# Shaping a nanobody against the methyltransferase RsmD

The target is 16S rRNA (guanine(966)-N(2))-methyltransferase RsmD from Chloroflexota, possibly a single domain of it.

Target sequence: MTAQGGTLRIIAGDHRGRRIAVPPAGTRPMTDRVRESLFGVLEPRIVGARFADLCAGSGAVGIEALSRGAVHALFVERSRDAVAIIQANLLALKLTERATLQGADALVALDAPGASFDLIVADPPYDDAALAEGILARCAAPGGPLADEGLLALTGRTRPGNLPLALPEGLRCVRTLIYGDSCVDLMERTEITRAEVGNE

Starting nanobody, numbered sequentially along the chain: DVQLVESGGGLVQPGGSLRLSCAASESISSRSTLAWYRQGPGEQRELVAVINSNGSAYYADSVKGRFTISRDNAKNMVYLLMSNLRPEDTAVYYCNRLNRGPWGQGTQVTVSS

Predicted starting complex, target first:
């Protein structure tokens, strides 16, 4: 069966205006407007950053980060069709030397020894609460994949009454961006208690 | 909180080498990303080199192959080894956590014949 998909454009940076392929319909990609808004907020943190694009889809988010000055981006996607599309997009843009692509579960990728990112953007399926919770727990952990000054952006459904996302100890929400029925929560690490690290 | 103090600058001739040091007043988390920046006369501060918590290093194109960033977490030190210096490397050099302030006084590097 022939897969059909559209294209997305890269909004800013060295690859501004270039188009990339997207996976066939059946997933909900981050729109150009949401991506532009998110990267406006991320702008002060991008140059020099090591970036992770979790549940990457077409890789538009990670490619945008590379275009704007991230030094390296990890792309994680479970779907074989999406992985193939990300690989083709990276090759067409000559970004393969600044990227790592993993056809894996996002939690497995975050558990890799030495994983450390200054920015993590995660767009898990909205009905997969366990995946979202697993990402939060790992980013909150003292030995986890989010650098101490890092930022996690997690996409989800807009909550009734704009209630805050429930967070594990070790993270605090610094901003929520609302886009109709979807939102993006931006989170930073907090210091955990000394008892949890085994100090006297 | 943590203060970072730069040292090791000076006057050198083109082609020379210098080693800049950055000392923290307290322990820096091994999980922090650290960077060197520079600011030339009348210019904006620019990123020169980054070292991530896993030891991976990245460099601006203008210094790649000539500069080396390193860190010694046990001594709370970050270093920038600069070789084959050029007049355009003349600047005040700053060390900090990536994309964070506030900034120290920096250390002046002047490359002149």
């Amino acid at each position: 069966m022939t897969a059909q998909g559209g294209t997305l454009r890269i909004i800013a940076g060295d690859h501004r205006g270039r188009r990339i392929a997207v996976p066939p319909a059946g997933t909900r990609p981050m729109t150009d407007r949401v991506r532009e808004s998110l990267f406006g907020v991320l702008e002060p943190r991008i140059v020099g950053a090591r970036f992770a694009d979790l549940c990457a889809g077409s890789g538009a988010v990670g490619i945008e980060a590379l275009s704007r000055g991230a030094v390296h981006a990890l792309f994680v996607e479970r779907s074989r069709d999406a992985v193939a599309i990300i690989q083709a997009n990276l090759l067409a843009l000559k970004l393969t030397e600044r990227a790592t692509l993993q056809g894996a579960d996002a939690l497995v990728a975050l558990d890799a020894p030495g994983a450390s990112f200054d920015l993590i953007v995660a767009d898990p399926p909205y009905d997969d609460a366990a995946l979202a919770e697993g990402i939060l727990a790992r980013c909150a952990a003292p030995g986890g994949p989010l650098a101490d000054e890092g930022l996690l952006a997690l996409t989800g459904r807009t909550r009734p009454g704009n209630l805050p996302l429930a967070l594990p100890e070790g993270l605090r929400c610094v901003r929520t961006l609302i886009y109709g029925d979807s939102c993006v929560d931006l989170m930073e690490r907090t210091e955990i208690t000394r008892a949890e690290v085994g100090n006297e | 909180d943590v203060q970072l103090v730069e040292s090791g600058g000076g006057l050198v001739q083109p082609g020379g080498s210098l080693r800049l040091s950055c000392a923290a007043s307290e322990s820096i988390s091994s999980r922090s990303t650290l960077a060197w920046y520079r600011q030339g006369p009348g210019e904006q501060r620019e990123l020169v080199a980054v070292i991530n918590s896993n030891g991976s290093a990245y460099y601006a194109d203008s210094v790649k192959g000539r500069f080396t960033i390193s860190r010694d977490n046990a001594k709370n030190m970050v270093y920038l080894l600069m070789s084959n210096l050029r007049p355009e490397d003349t600047a005040v050099y700053y060390c900090n956590r990536l994309n964070r302030g506030p900034w120290g006084q920096g250390t002046q590097v002047t490359v002149s014949s």

Nothing here is measured experimentally; structures and binding effects alike are computational predictions.

## CDR1 and CDR3 against the target's loops

Round 1 makes the mutation R31K in CDR1. The binder's arginine hydrogen-bonds to the backbone of target P142, G144 and L146 and lies against P142 and G143. It also meets target D148 through a salt bridge and a hydrogen bond between their backbones. The variant is a far poorer predicted binder, so the starting design remains the current lead. No reliable bound arrangement emerges. Since lysine keeps the positive charge, the loop probably needs something more specific: arginine's flat guanidinium group, which can reach several backbone oxygens at once.

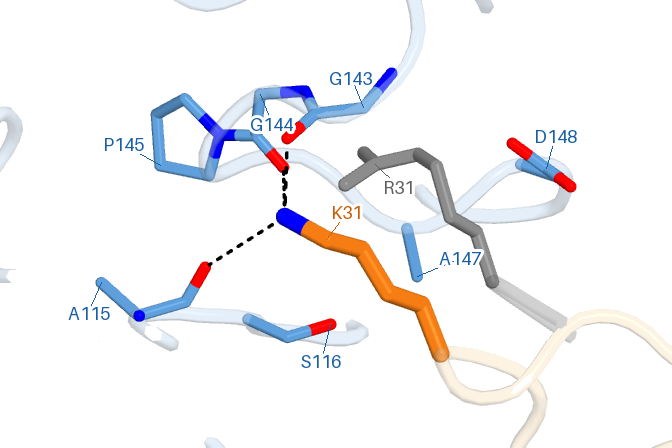
R31K is shown near target G143, G144 and D148, with the old side chain gray, the new one orange and target residues blue. Throughout, dashed lines are the polar contacts of just the one model drawn; a bond that most other predictions lack is treated as absent in the text.

Round 2 changes CDR3 with L98N/N99M. Binder L98 rests on target G48, A49 and D118, while binder N99 touches target R45 and hydrogen-bonds to the backbone of R45 and V47. The pair gives a much poorer predicted binder and is dropped. The nanobody can no longer be placed with confidence. A nonpolar packing residue becomes polar just as a hydrogen-bonding residue becomes nonpolar, and either swap could be responsible.

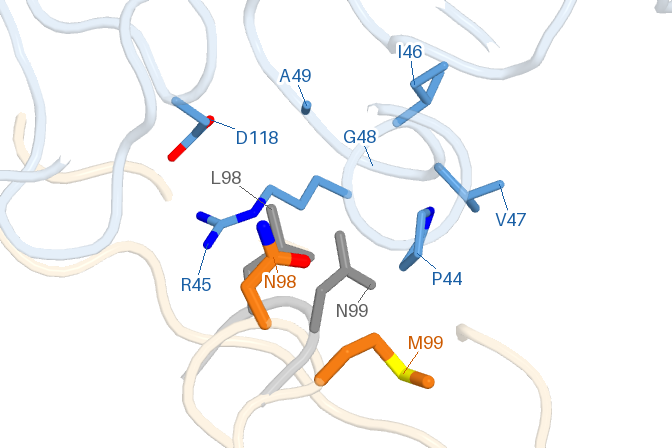
L98N/N99M is laid onto the current lead's pose, beside target R45, V47, G48, A49 and D118.

Round 3 tries R31Y, replacing the arginine that engages target D148 and the backbone of the preceding loop. This is a far poorer predicted binder than the current lead, and its position on the target is uncertain. Tyrosine is large and can donate a hydrogen bond, but a rigid, neutral ring seems ill suited to reproducing arginine's reach among those oxygens.

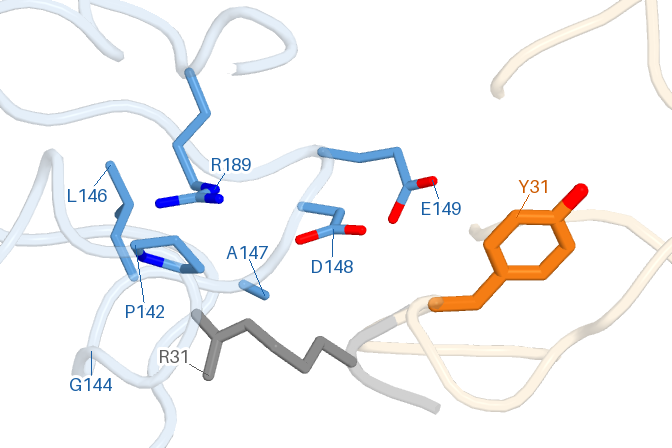
R31Y is overlaid on the current lead's pose, near target P142, G144, L146 and D148.

Round 4 introduces L34M at a CDR1 position that has no persistent contact with the target. The result is a better predicted binder and becomes the current lead. Methionine makes no lasting target contact either, and binder R31 loses its hydrogen bond to the backbone of target P142. The contacts do not explain the gain, though altered packing within the nanobody is one possibility.

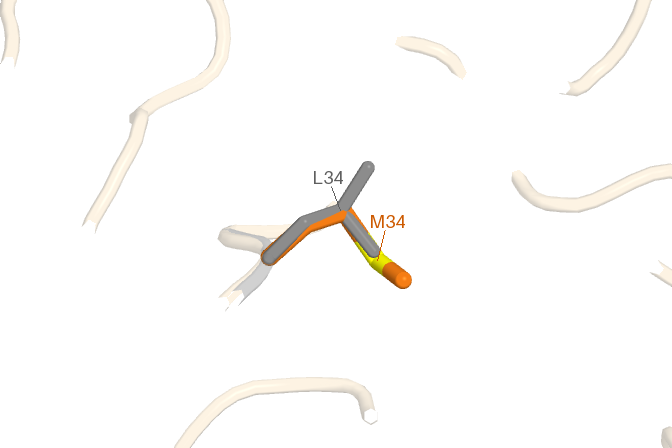
L34M is shown with no target residue close enough to be drawn.

Round 5 adds R31D to the design carrying M34. Here the arginine hydrogen-bonds to the backbone of target G144, leans on D148 and pairs with it backbone to backbone. A much poorer predicted binder results, and R31 stays. The variant has no dependable docking geometry. Aspartate is short and negative, so it is probably a poor partner for both the carbonyl oxygens and the acidic side chain of target D148.

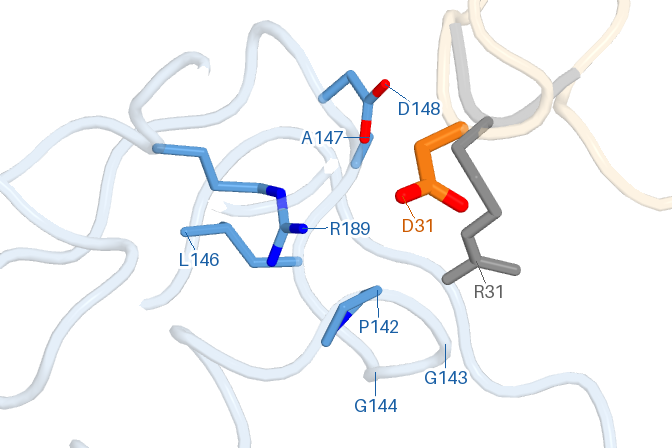
R31D is placed on the current lead's pose, near target G143, G144, D148 and R189.

## CDR2, CDR3 and the target's P44 to R50 stretch

Round 6 combines V50R/S53N in CDR2. Binder V50 only grazes target G48, and binder S53 hydrogen-bonds to target S116. Together the mutations make a far poorer predicted binder, and neither is kept. No convincing complex is found. A long, positive side chain near the target's own R50 could cause crowding or repulsion, but the change at binder position 53 may also contribute.

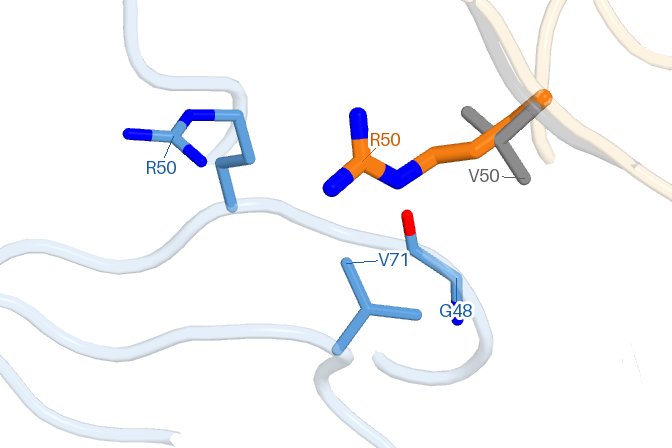
V50R is laid onto the current lead's pose, beside target G48, R50 and V71.

Round 7 tests N52Y/Y58H, also in CDR2. Binder N52 sits against target R50, and binder Y58 against target V71. This variant is a better predicted binder, and both mutations join L34M in the current lead. The new Y52 keeps the contact with target R50 and adds a hydrogen bond to the backbone of G48, while binder H58 still touches target V71. Tyrosine's longer reach is a plausible source of the gain, although this round alone cannot separate the two mutations.

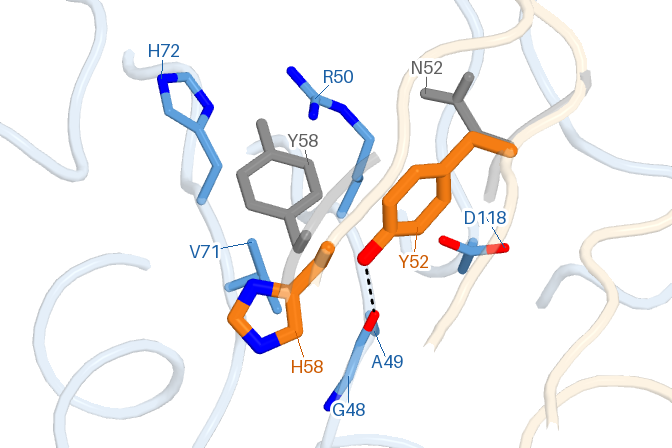
N52Y/Y58H is shown with target G48, R50, V71 and H72.

Round 8 places N99Y in CDR3. The asparagine nestles against target P44 and R45 and hydrogen-bonds to the backbone of R45 and V47, where a helix runs into a loop. With tyrosine, the nanobody is a much poorer predicted binder, so N99 is retained. Its binding mode is unresolved. A small amide suits the exposed backbone at a helix end, and a bulky ring probably cannot make the same bonds in that space.

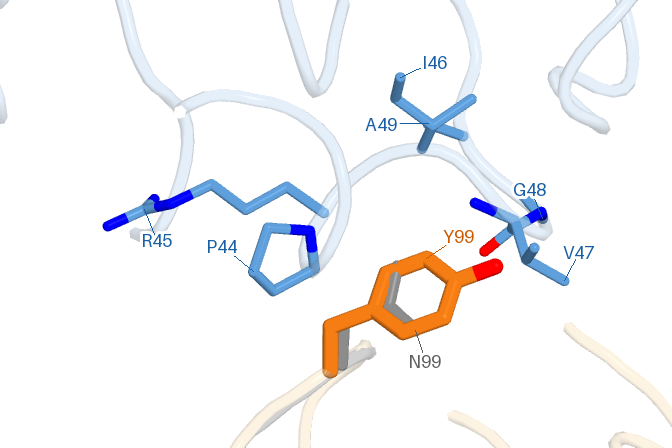
N99Y is overlaid on the current lead's pose, near target P44, R45 and V47.

Round 9 pairs a reversion in CDR2 with a change in CDR3, H58Y/L98I. Binder H58 contacts target V71, and binder L98 covers target G48 and A49. The combination is a far poorer predicted binder and is set aside. The nanobody shifts: its Y58 touches target V47, G48 and V71, and its I98 lies against target E149. Binder T33 gives up its hydrogen bond and packing with target D118 for a backbone hydrogen bond to E149, and binder R31 loses its backbone pairing with target D148. Earlier leads accommodate Y58, which makes isoleucine the likelier cause, but the two are not tested apart.

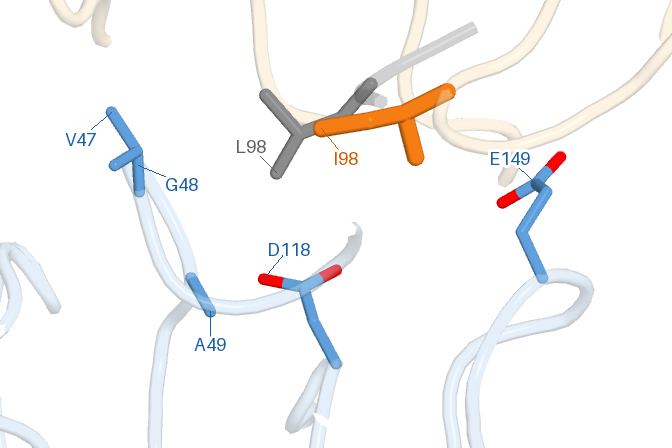
L98I is shown with target G48, A49, D118 and E149.

Round 10 makes Y52F, removing the hydroxyl from the tyrosine that rests on target R50 and hydrogen-bonds to the backbone of G48. Phenylalanine gives a poorer predicted binder, and the current lead keeps Y52. The ring still meets target R50, but the bond to G48 is gone. Because the side chains differ only by that hydroxyl, this is good evidence that the hydrogen bond contributes in the model.

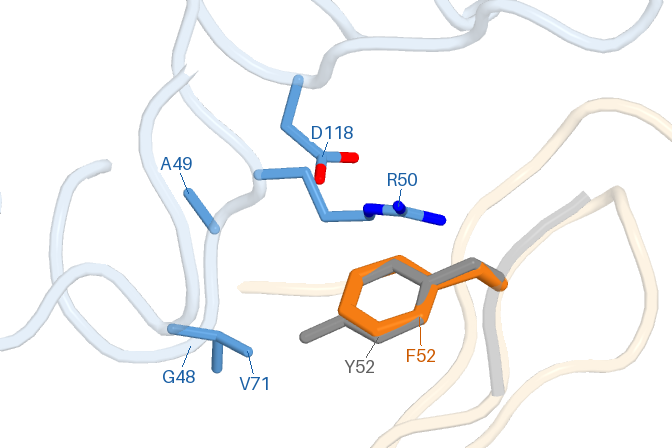
Y52F is shown beside target G48, A49 and R50.

## The acidic D148 and E149 patch and the CDR3 contacts

Round 11 replaces two binder arginines with R31N/R97D. In the current lead, R31 touches target G143 and D148, hydrogen-bonds to the backbone of G144 and L146, and holds D148 by a salt bridge and backbone pairing. Binder R97 lies against target E149 and forms a salt bridge with it. Each also has a positive target neighbor, R189 and R194 respectively. The double mutant is a much poorer predicted binder and is discarded. It has no trustworthy placement. Any relief from like-charge repulsion is apparently outweighed by losing partners for the acidic patch and putting another negative charge beside it.

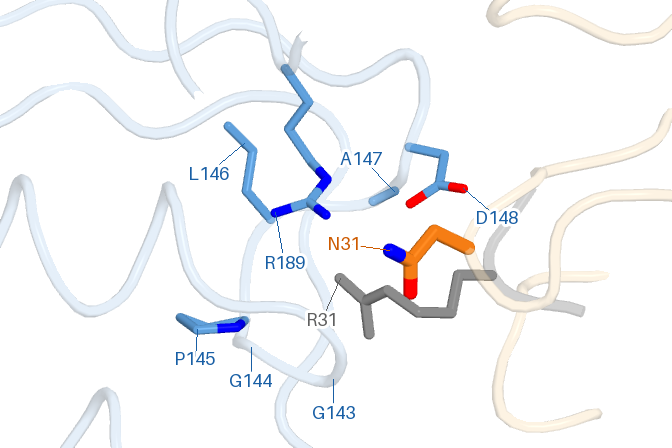
R31N is laid onto the current lead's pose, near target G144, L146, D148 and R189.

Round 12 tries L98H on the leucine that lies over target G48 and A49. The outcome is a far poorer predicted binder, leaving the current lead unchanged. The modelled complex is too uncertain to assign new contacts. Glycine and alanine offer a shallow surface with no polar side chains, which a flat, polar imidazole may fit less well than leucine does.

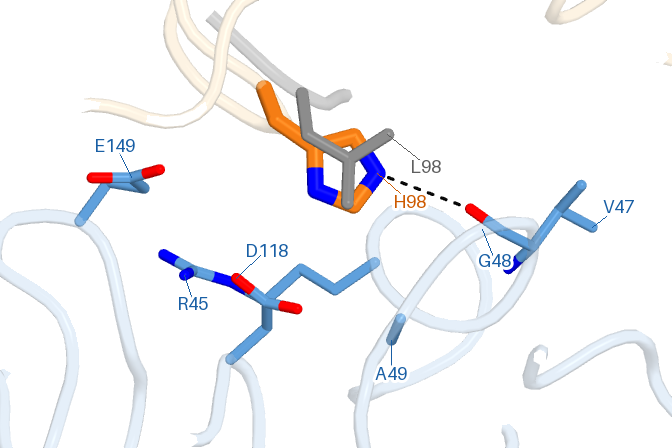
L98H is shown near target V47, G48, A49 and D118.

Round 13 removes two side chains with S53G/N99G. Binder S53 hydrogen-bonds to target S116, while binder N99 touches target P44 and R45 and bonds to the backbone of R45 and V47. This design is a poorer predicted binder and is not carried forward. G53 has no stable target contact, and G99 only brushes target P44. Binder R31 loses its backbone pairing with target D148, and binder S32 its hydrogen bond to target E149. Binder T33 gains a hydrogen bond to target R50, and binder R100 gains a salt bridge to target E149 while approaching the positive target R172. These additions seem insufficient to replace the lost bonds, and glycine may also loosen the loops.

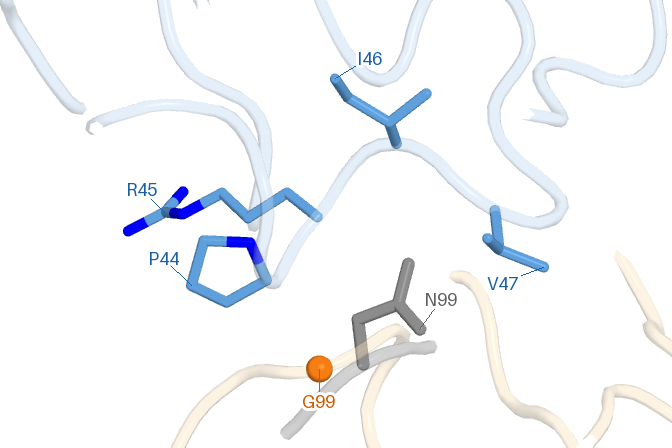
N99G is shown with target P44, R45, I46 and V47.

Round 14 tests L98I/N99S, changing the leucine on target G48 and A49 along with the asparagine bonded to the backbone of target R45 and V47. Compared with the current lead, which stays, it is a far poorer predicted binder. No clear bound orientation is obtained. Both swaps keep the chemical class, but isoleucine branches nearer the backbone and serine has a shorter reach, so shape probably matters at one or both positions.

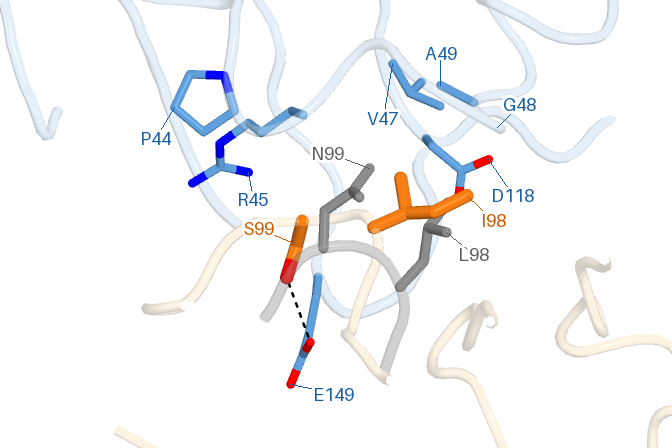
L98I/N99S is shown near target P44, R45, V47, G48 and A49.

Round 15 makes R97H. The binder's arginine rests against target E149 in a salt bridge, with target R194 nearby. Histidine yields a much poorer predicted binder, so R97 remains. H97 still touches and hydrogen-bonds to target E149, but the salt bridge disappears. Binder N99 loses its packing and backbone bond with target R45, bonding instead to the backbone of P44. Binder R31 loses its backbone pairing with target D148, and binder T33 gains a hydrogen bond to target R50. A shorter, mostly neutral side chain appears unable to stand in for the charge pair, and the disturbance extends to other contacts.

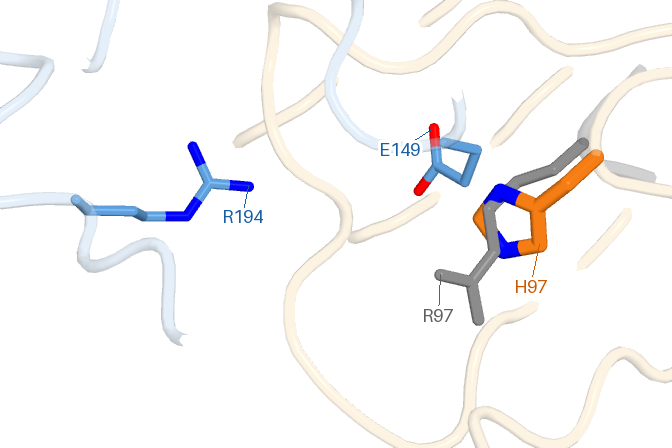
R97H is shown with target E149 and R194.

## The target's G48 to R50 segment

Round 16 introduces L98V, shortening the CDR3 side chain that covers target G48 and A49. The valine variant is a far poorer predicted binder and is rejected. Where it would sit on the target is unclear. Hydrophobicity alone seems inadequate: valine may fall short of the surface, and its early branching, shared with isoleucine, may alter the loop.

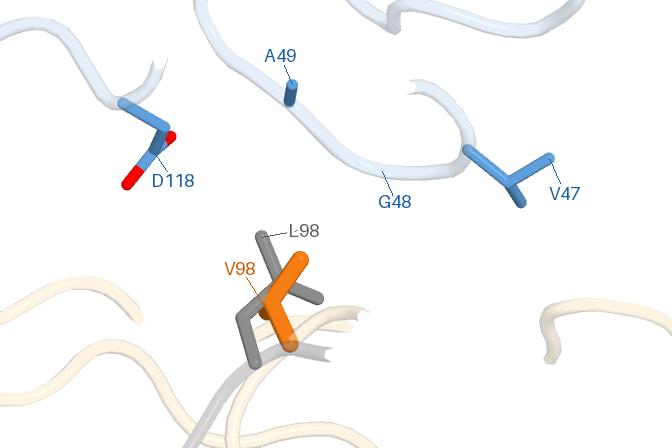
L98V is shown beside target V47, G48, A49 and D118.

Round 17 enlarges the same residue with L98Y, again replacing leucine's contact with target G48 and A49. It produces a much poorer predicted binder, and L98 is kept. The prediction does not settle on a credible complex. The ring may be too bulky for so close an approach to the target's backbone. Taken with the histidine and valine results, this suggests a need for leucine's particular size and shape.

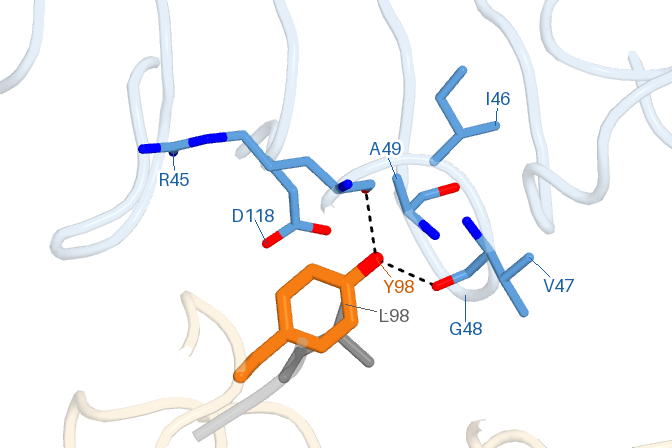
L98Y is shown near target R45, V47, G48, A49 and D118.

Round 18 makes N54D in CDR2, where the asparagine has only a glancing contact with target G114. The nanobody is a better predicted binder with aspartate and becomes the current lead. D54 forms a salt bridge with target R50, and binder S56 gains a hydrogen bond to the same arginine. Aspartate is nearly the size of asparagine, so the likely benefit is a complementary charge with no added bulk.

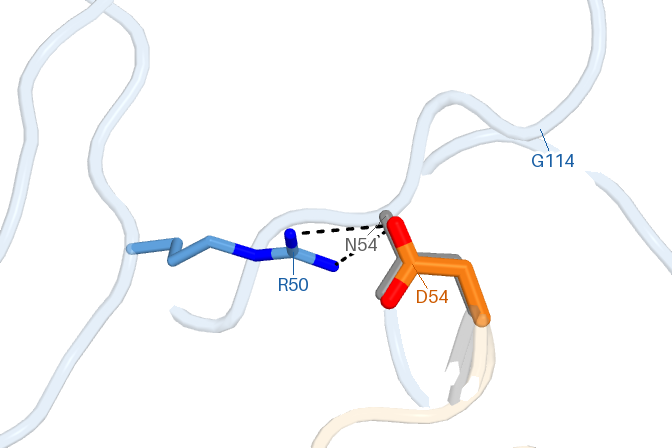
N54D is shown with target R50 and G114.

## The whole interface

The best design overall carries L34M/N52Y/N54D/Y58H. It is a far better predicted binder than the starting nanobody, and its interface is modelled with confidence.

Final sequence: DVQLVESGGGLVQPGGSLRLSCAASESISSRSTMAWYRQGPGEQRELVAVIYSDGSAHYADSVKGRFTISRDNAKNMVYLLMSNLRPEDTAVYYCNRLNRGPWGQGTQVTVSS

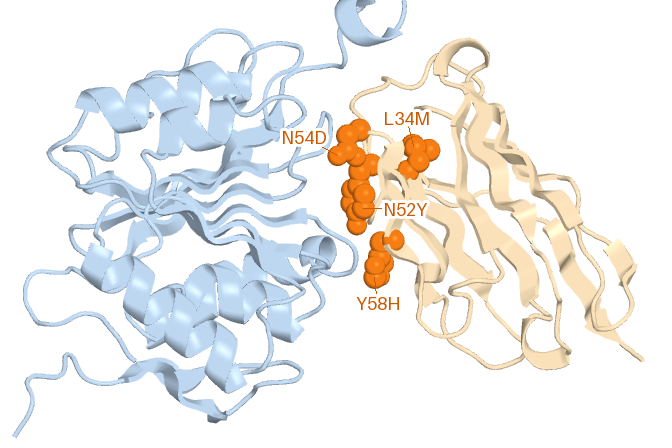
The final complex has the target in pale blue and the binder in pale orange, with the side chains changed by L34M/N52Y/N54D/Y58H as orange spheres.

The predictions favor arginine at binder positions 31 and 97. R31 engages the backbone of target G144 and lies against D148, while R97 pairs with target E149. Around them, binder S29, S32 and T33 hydrogen-bond to target D148, E149 and D118 respectively, though these positions are untested. In CDR3, the favored residues are leucine at 98, covering target G48 and A49, and asparagine at 99, bonding to the backbone of target R45 and V47.

In CDR2, the predictions favor tyrosine at 52, with its ring on target R50 and its hydroxyl reaching G48, and aspartate at 54 to complement that arginine. Methionine at binder position 34 helps without a steady target contact, whereas the separate value of binder H58 and S53 is unknown.

The predictions argue against replacing binder R31, even with lysine, removing the charge at 97 or dropping the hydroxyl at 52. They also disfavor a bulky ring at 99 and a shorter or aromatic residue at 98. Much of this site presents backbone atoms to the binder, so the length and shape of a side chain appear to matter as much as its chemical class.